Student: An arginine stands on a loop beside the helices of this site. How does an antibody Fv fit around it?

The target, a bacterial STAS domain-containing protein: MQIVKIKQDMDAAAMASMKSEFEVLAASPKGIRLDLEKVEFIDSSGVGGIVFLFKRLRERSLDLSLINVDGQPLRLMQELRLGFLIKDIGGDLA

The starting Fv: VH: QVQLQQSGAELMKPGASVKISCKATGYTDTISGFAWVKQRPGHGLEWIGEIYPELGKINYNEKFKGKATFTADTSSNTAYMQLSSLTSEDSAVYYCARFDIDLQAMDYWGQGTTLTVSS VL: DIQMTQTTSSLSASLGDRVTISCRASQDIFDFLNWYQQKPDGTVKLLIYYADDLQSGVPSRFSGSGSGTDYSLTISNLEQEDIATYFCQQTLMLPLTFGGGTKLEIK

Folding the sequences together gives this model.
């Protein structure tokens, strides 16, 4: 398990700047856990980046999970049925 | 292998209630729930909702709130859907299916239960 | 609600053909897109999940593709047992919604 702290919001500009980092993470030999403590906003570009990692890791039988999801990111992830990616979300994973 | 067995066909009068069962058997190593789907000729497939007994979670399609009620018996791995205040609009084939959280898909389906509501 | 549209309601093809069934979402669904097969006897099976992942036990002549709002199911080398109605489904947001279905017939 490799824990990666995201240090900025996840909008189009941020995701463009993190493109190579996300491609490296997609090739990781371990499952990835993203720490979203510093992330206060996610838009469709951010969701796209999360789904990109999820699909690429899954092709290699590795897991993606998220921790410290709060505020707008949490509300969006739950609205979009992405709660199954959030570690220890309990009943809200569905 | 996972199998879902539904209760048999029902012929009901308007205003009655009916309860359809869905028993899952077979091995699985995933968190899953029971989804319910309605199919009428010319109306395609409609998702009624789902129940995740392990999670204590129920999600209803707003269109079916007040019409459908989900329960489950975890000891027998059986889910139930009750339809109340039946009308001819409720005449349909009803499917249950297993919703696999990891796949985000209905990976196994029951055989369907035909409900006919006639005056 | 996310609307799923299969504009082709009926499709006729010959044995051995390659057919493609289209599905469009009213908004980006981020590959949370499934394909189901319903046989004439009412039996329903999952074919494809997550847009392009093949369910266990499904023949490799079935494949999924697409992204964003536009998705496709392709059946290569069409066989008699492929006579069925095919439904797409999104699982990104509640309520879960299905396309209207595409009925495939062998001529």
């Amino acid at each position: 398990m490799q824990i990666v702290k995201i240090k900025q919001d996840m909008d189009a500009a941020a995701m463009a700047s993190m493109k190579s980092e996300f491609e490296v993470l997609a090739a990781s030999p371990k499952g990835i856990r993203l720490d979203l403590e510093k992330v206060e906003f996610i838009d469709s570009s951010g969701v796209g980046g999360i789904v990109f990692l999820f699909k690429r890791l899954r092709e290699r039988s590795l897991d993606l999970s998220l921790i410290n999801v709060d505020g707008q990111p949490l509300r969006l992830m739950q609205e979009l049925r992405l709660g199954f990616l959030i570690k220890d979300i309990g009943g809200d994973l569905a | 292998q996972v199998q879902l067995q539904q209760s048999g066909a029902e012929l009901m009068k308007p205003g009655a209630s009916v309860k359809i069962s869905c028993k899952a058997t077979g091995y699985t190593d995933t968190i899953s729930g029971f989804a319910w789907v309605k199919q009428r000729p010319g109306h395609g497939l409609e998702w009624i909702g789902e129940i995740y007994p392990e999670l204590g979670k129920i999600n209803y399609n707003e269109k079916f709130k007040g019409k459908a009620t989900f329960t489950a018996d975890t000891s027998s791995n059986t889910a139930y859907m009750q339809l109340s205040s039946l009308t001819s609009e409720d005449s349909a084939v009803y499917y249950c299916a297993r919703f696999d959280i990891d796949l985000q898909a209905m990976d196994y389906w029951g055989q369907g239960t035909t409900l006919t509501v006639s005056s | 609600d996310i609307q799923m549209t299969q504009t082709t309601s009926s499709l006729s093809a010959s044995l051995g053909d390659r057919v493609t069934i289209s599905c469009r979402a009213s908004q980006d669904i981020f590959d949370f897109l499934n394909w189901y097969q319903q046989k004439p006897d009412g039996t329903v099976k999952l074919l494809i999940y997550y847009a392009d992942d093949l369910q266990s036990g499904v023949p490799s002549r079935f494949s999924g593709s697409g992204s964003g709002t536009d998705y496709s199911l392709t059946i290569s080398n069409l066989e008699q047992e492929d006579i069925a109605t095919y439904f797409c489904q999104q699982t990104l947001m509640l309520p879960l919604t299905f396309g209207g279905g595409t009925k495939l017939e062998i001529k």

Tutor: Every structure and binding effect here is predicted by computation rather than measured. Numbering runs sequentially along each chain. Binder residues carry VH or VL; the others, including that arginine, Arg81, are the target's.

Student: VH Ile101 packs against Leu93 and Ala94. Would leucine in its place bind better or worse than the incumbent, our best design so far?

Tutor: Worse, by prediction. Leucine merely grazes Phe84, and VH Lys57 loses its hydrogen bond to Ala94. Isoleucine's branching probably fits better.

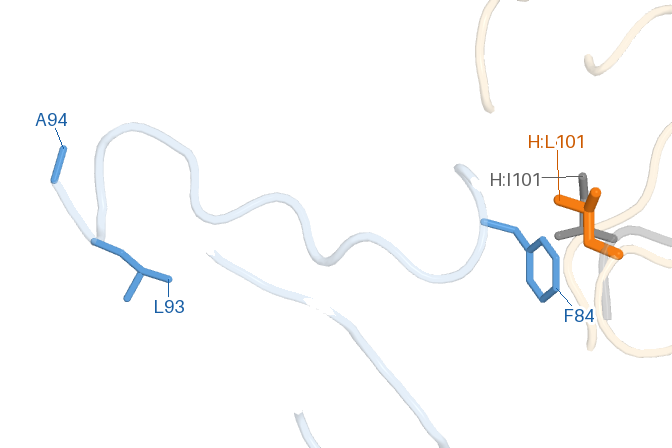
Leucine in place of VH Ile101 near Phe84, Leu93 and Ala94, with the old side chain gray, the new orange and the target blue. The close-ups each come from a single predicted structure, whose polar contacts are dashed; some don't hold up in repeat predictions, and the text doesn't count them.

Student: VL Met93 lies against Glu79 and Leu80. Should lysine in its place go into affinity maturation?

Tutor: No; it is predicted to undermine binding badly. Lysine pairs with Glu79 but leaves Leu80, and VH Ile101 loses Ala94. The salt bridge apparently cannot replace nonpolar packing.

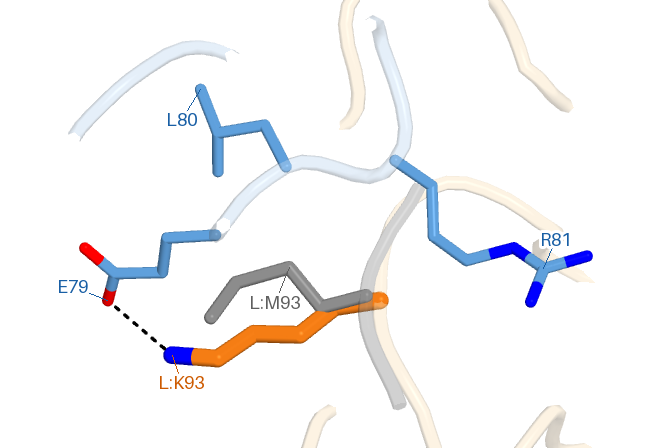
Lysine in place of VL Met93, with Glu79, Leu80 and Arg81.

Student: VL Phe30 covers Ser44, Val47, Gly48 and Val51. Would serine in its place raise or lower binding?

Tutor: Lower it sharply, the prediction says. No reliable pose emerges. Glycine leaves a helix surface open for a ring, and serine is presumably too small and polar to cover it.

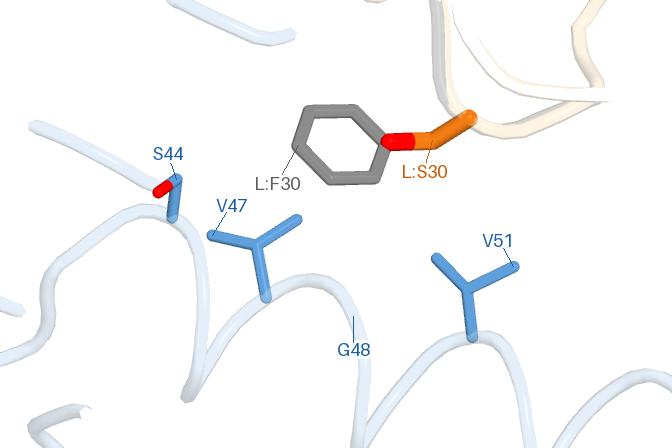
Serine in place of VL Phe30, overlaid on the earlier pose beside Ser44, Val47, Gly48 and Val51.

Student: VH Tyr52 hydrogen-bonds to Arg81 and touches Ala94. Should I expect a boost from phenylalanine in its place?

Tutor: No, expect a decline. The ring keeps no steady contact, suggesting that the hydroxyl helps position it.

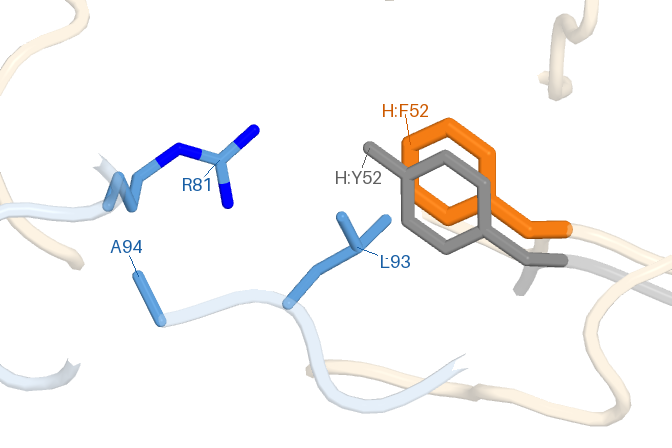
Phenylalanine in place of VH Tyr52, with Arg81, Leu93 and Ala94.

Student: VH Asn59 hydrogen-bonds to Ala94's backbone. Is tyrosine in its place an upgrade or a downgrade?

Tutor: A predicted downgrade. Tyrosine finds no lasting partner, VH Tyr52 loses Arg81 and Ala94, and VH Lys57 loses Ala94. The ring may crowd its neighbours.

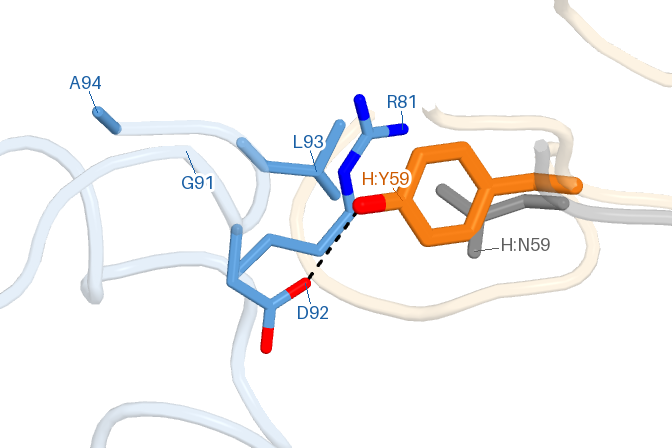
Tyrosine in place of VH Asn59, with Arg81 and Gly91 through Ala94.

Student: Gain, loss or no change from leucine in place of that same VH Asn59?

Tutor: A large computed loss. Leucine just brushes Arg81, and VH Leu55 leaves Leu93. It approximates asparagine's size but cannot make side-chain hydrogen bonds, so polarity seems to matter.

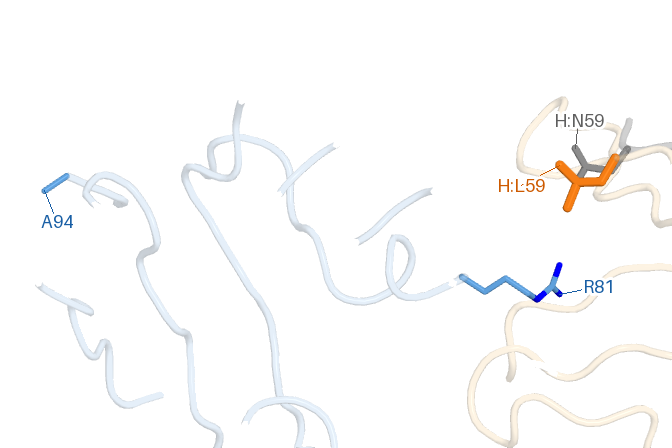
Leucine in place of VH Asn59, with Arg81 and Ala94.

Student: VH Phe99 only skims Arg81. Would the variant with tryptophan in its place bind better or worse?

Tutor: Far worse, as modelled. Tryptophan also skims Arg81, but VL Thr91 loses its backbone bond to it, while VH Tyr52 and VH Lys57 lose Ala94. Extra bulk may displace the surrounding loops.

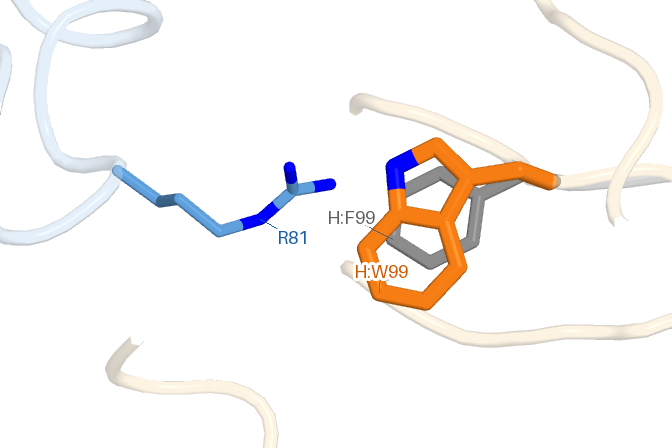
Tryptophan in place of VH Phe99, with Arg81.

Student: VL Asp53 forms a salt bridge with Arg58. Should glutamate in its place go forward?

Tutor: Yes; it is predicted to improve binding, and this variant becomes the incumbent. The bridge persists, and the longer side chain perhaps reaches it more comfortably.

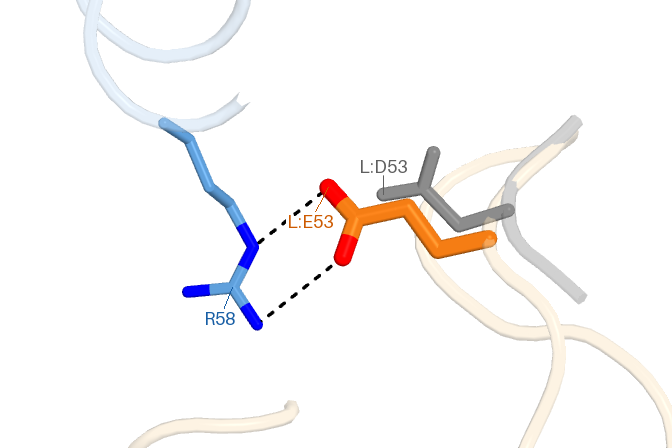
Glutamate in place of VL Asp53, with Arg58.

Student: VL Phe32 contacts Val51, Leu82 and Phe84, while VL Leu96 contacts Arg81. Would lysine in place of VL Phe32, with aspartate in place of VL Leu96, raise or lower binding?

Tutor: Expect it to fall steeply. The complex has no dependable pose. Burying charges where nonpolar groups sat is probably costly, but neither edit can be blamed individually.

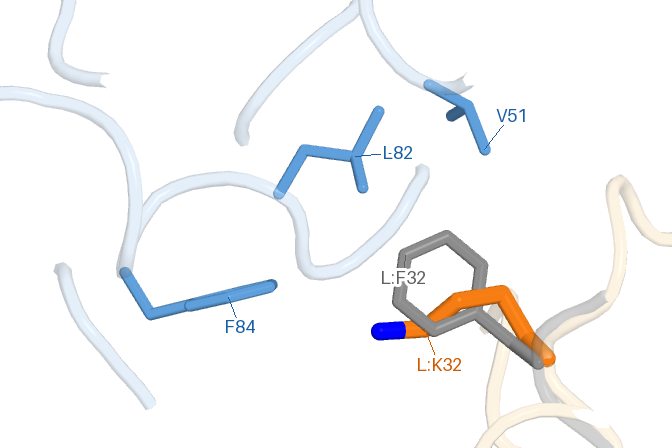
Lysine in place of VL Phe32, overlaid on the earlier pose beside Val51, Leu82 and Phe84.

Student: VH Leu103 hardly reaches Arg58. Should I expect a boost from methionine in its place?

Tutor: No, expect about the same binding, so the incumbent stays. Methionine makes no steady contact, and VL Leu92 loses its backbone bond to Arg81. This side chain seems peripheral.

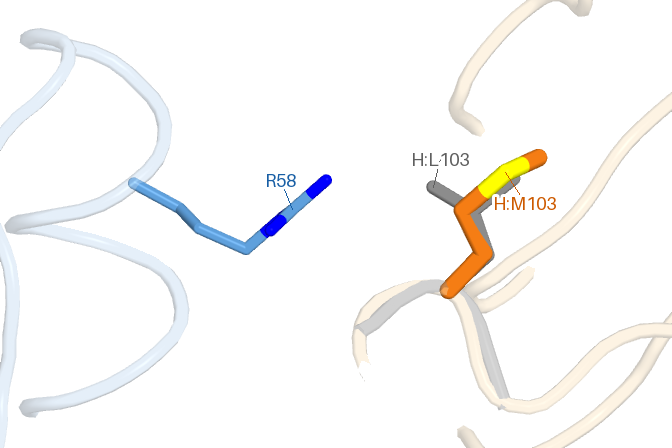
Methionine in place of VH Leu103, with Arg58.

Student: Back to VH Ile101, against Leu93 and Ala94. Is proline in its place an upgrade or a downgrade?

Tutor: A large predicted downgrade. Like leucine, proline only grazes Phe84. VL Leu92 loses its Arg81 bond and VL Met93 leaves Glu79. Proline's constrained backbone may add loop distortion to the lost packing.

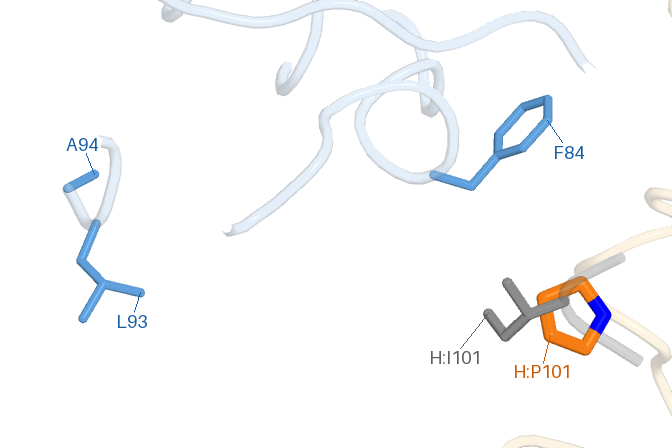
Proline in place of VH Ile101, with Phe84, Leu93 and Ala94.

Student: Gain, loss or no change from valine in place of VH Phe99, which skims Arg81?

Tutor: A heavy predicted loss. Valine holds no contact. VH Gln104 gains a bond to Arg81, but VH Tyr52 loses its own, and VH Lys57 loses Ala94. With larger and smaller residues both faring poorly, phenylalanine probably supports the binding surface from within.

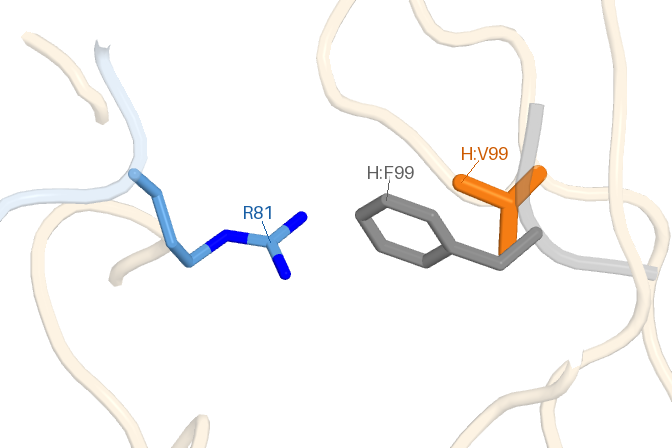
Valine in place of VH Phe99, with Arg81.

Student: VH Asn59 now only brushes Arg81 and Ala94. Would serine in its place bind better or worse?

Tutor: Much worse, by prediction. Serine has no steady partner. VL Tyr49 gains a bond to Arg58, but VH Lys57 and VH Ile101 lose Ala94, and VL Leu92 loses Arg81. Taking all three replacements together, asparagine's length and polarity both seem useful.

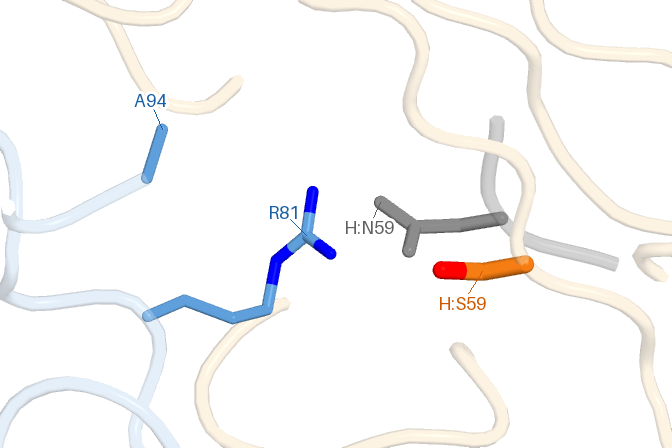
Serine in place of VH Asn59, with Arg81 and Ala94.

Student: VL Asp31 packs and salt-bridges with Lys55, and VL Leu94 rests on Arg81. Should leucine in place of VL Asp31, with tyrosine in place of VL Leu94, go forward?

Tutor: Yes; the pair is predicted to boost binding and gives the new incumbent. Leucine packs against Lys55, whose stem is nonpolar. Tyrosine packs and hydrogen-bonds with Arg81. VH Gln104 also bonds to Arg81, while VH Glu50 and VH Tyr52 release it. This variant cannot apportion the credit.

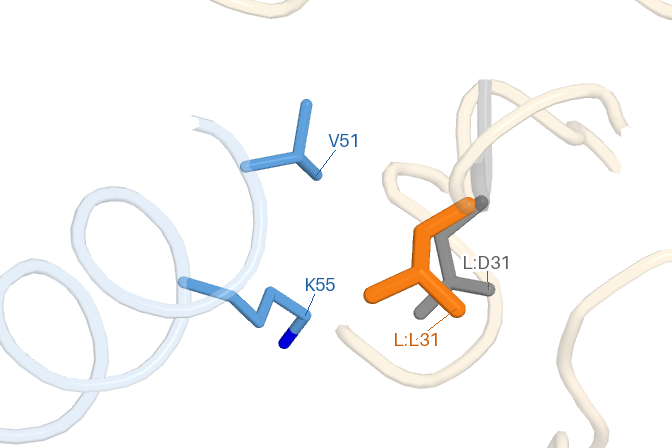
Leucine in place of VL Asp31, with Val51 and Lys55.

Student: Would valine in place of VL Phe32, against Val51, Leu82 and Phe84, raise or lower binding?

Tutor: Lower it greatly, as computed. Valine makes no stable contact, although VL Leu92 picks up Leu82. Being nonpolar is apparently insufficient without the ring's reach.

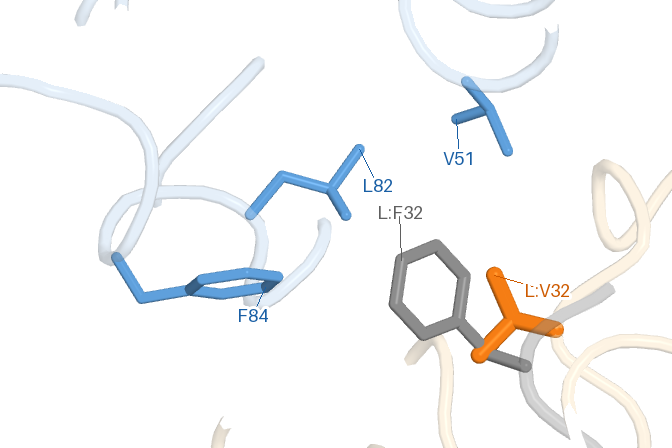
Valine in place of VL Phe32, with Val51, Leu82 and Phe84.

Student: VL Tyr50 now lies against Phe54, Lys55 and Arg58. Should I expect a boost from isoleucine in its place?

Tutor: Yes, a boost is predicted, making this the incumbent. Isoleucine keeps all three contacts and hydrogen-bonds to Lys55 through its backbone, while VL Phe32 gains Phe54. A smaller side chain may let the helix settle closer.

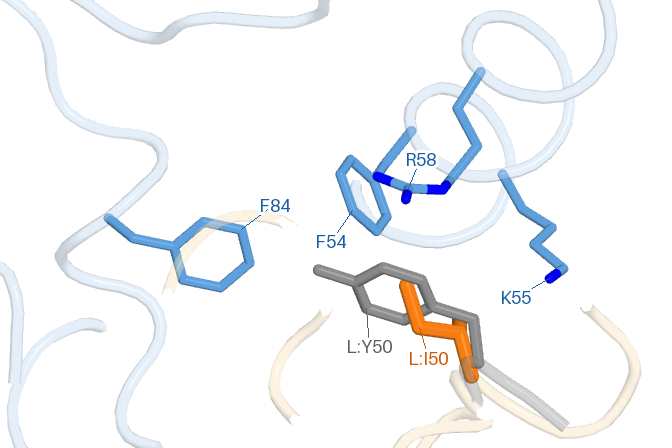
Isoleucine in place of VL Tyr50, with Phe54, Lys55, Arg58 and Phe84.

Student: VH Ile31 touches Leu93. Is valine in its place an upgrade or a downgrade?

Tutor: A sideways move in the prediction, so isoleucine stays. Valine still touches Leu93, suggesting the extra carbon adds little.

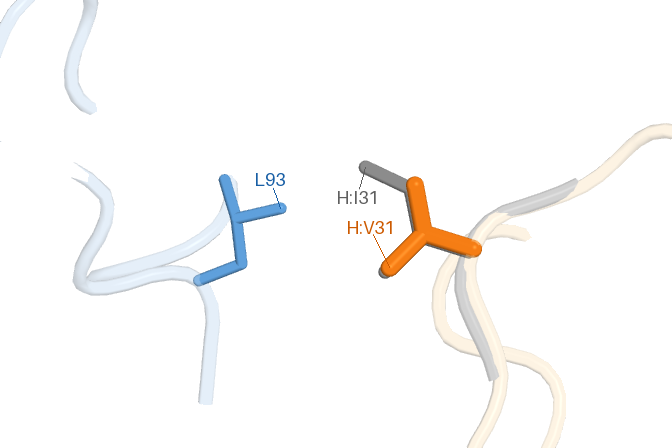
Valine in place of VH Ile31, with Leu93.

Student: VL Tyr94 packs and hydrogen-bonds with Arg81. Gain, loss or no change from leucine in its place?

Tutor: Essentially no predicted change, so tyrosine stays. Leucine retains the packing, and VH Glu50 regains its salt bridge as VH Gln104 releases Arg81. The arginine seems to accept alternative partners, and VL Leu31 probably supplied the earlier pair's gain.

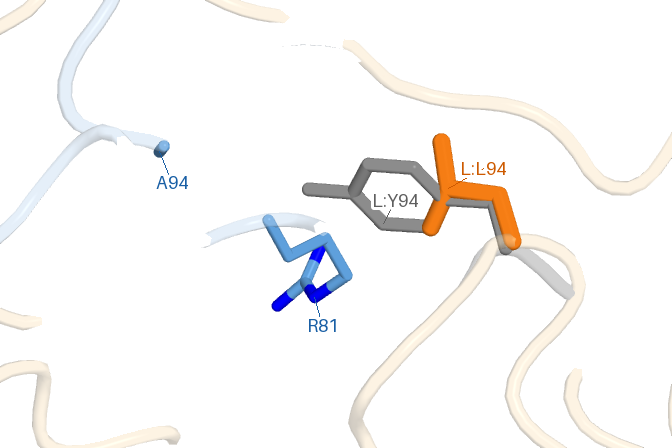
Leucine in place of VL Tyr94, with Arg81 and Ala94.

Student: Which design comes out best?

Tutor: The one carrying VL Leu31, VL Ile50, VL Glu53 and VL Tyr94, with VH unchanged. It is predicted to bind far better than the start, with a confidently modelled interface.

Its sequence: VH: QVQLQQSGAELMKPGASVKISCKATGYTDTISGFAWVKQRPGHGLEWIGEIYPELGKINYNEKFKGKATFTADTSSNTAYMQLSSLTSEDSAVYYCARFDIDLQAMDYWGQGTTLTVSS VL: DIQMTQTTSSLSASLGDRVTISCRASQDIFLFLNWYQQKPDGTVKLLIYIADELQSGVPSRFSGSGSGTDYSLTISNLEQEDIATYFCQQTLMYPLTFGGGTKLEIK

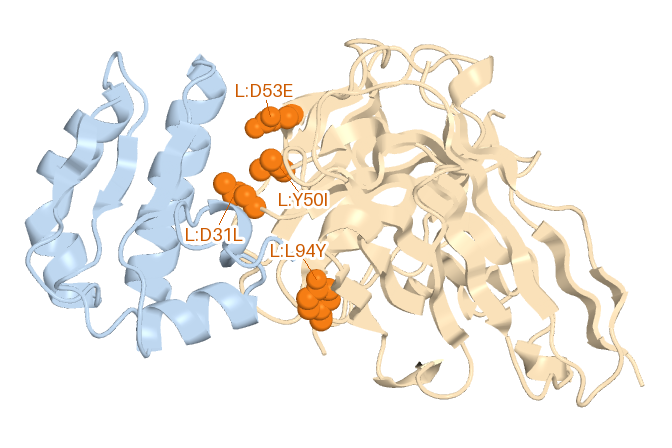
The final complex, target pale blue and binder pale orange, with side chains that differ from the start as orange spheres.

Student: What does this target want from a binder?

Tutor: The predictions favor aromatic rings at VL 30 and 32, covering the nonpolar surface around Val51. Along Phe54, Lys55 and Arg58, they favor isoleucine at VL 50, probably leucine at VL 31, and glutamate at VL 53 to meet the positive charges.

Around Arg81, they favor hydrogen-bond partners plus packing from tyrosine or leucine at VL 94, with VL Met93 against neighbouring Leu80. VH Tyr52, VH Asn59, VH Phe99 and VH Ile101 are best kept, even where direct contact is light. Avoid shrinking the VL 30 and 32 rings, resizing VH Phe99, putting proline at VH 101, or trading the packing on Leu80 for a charge.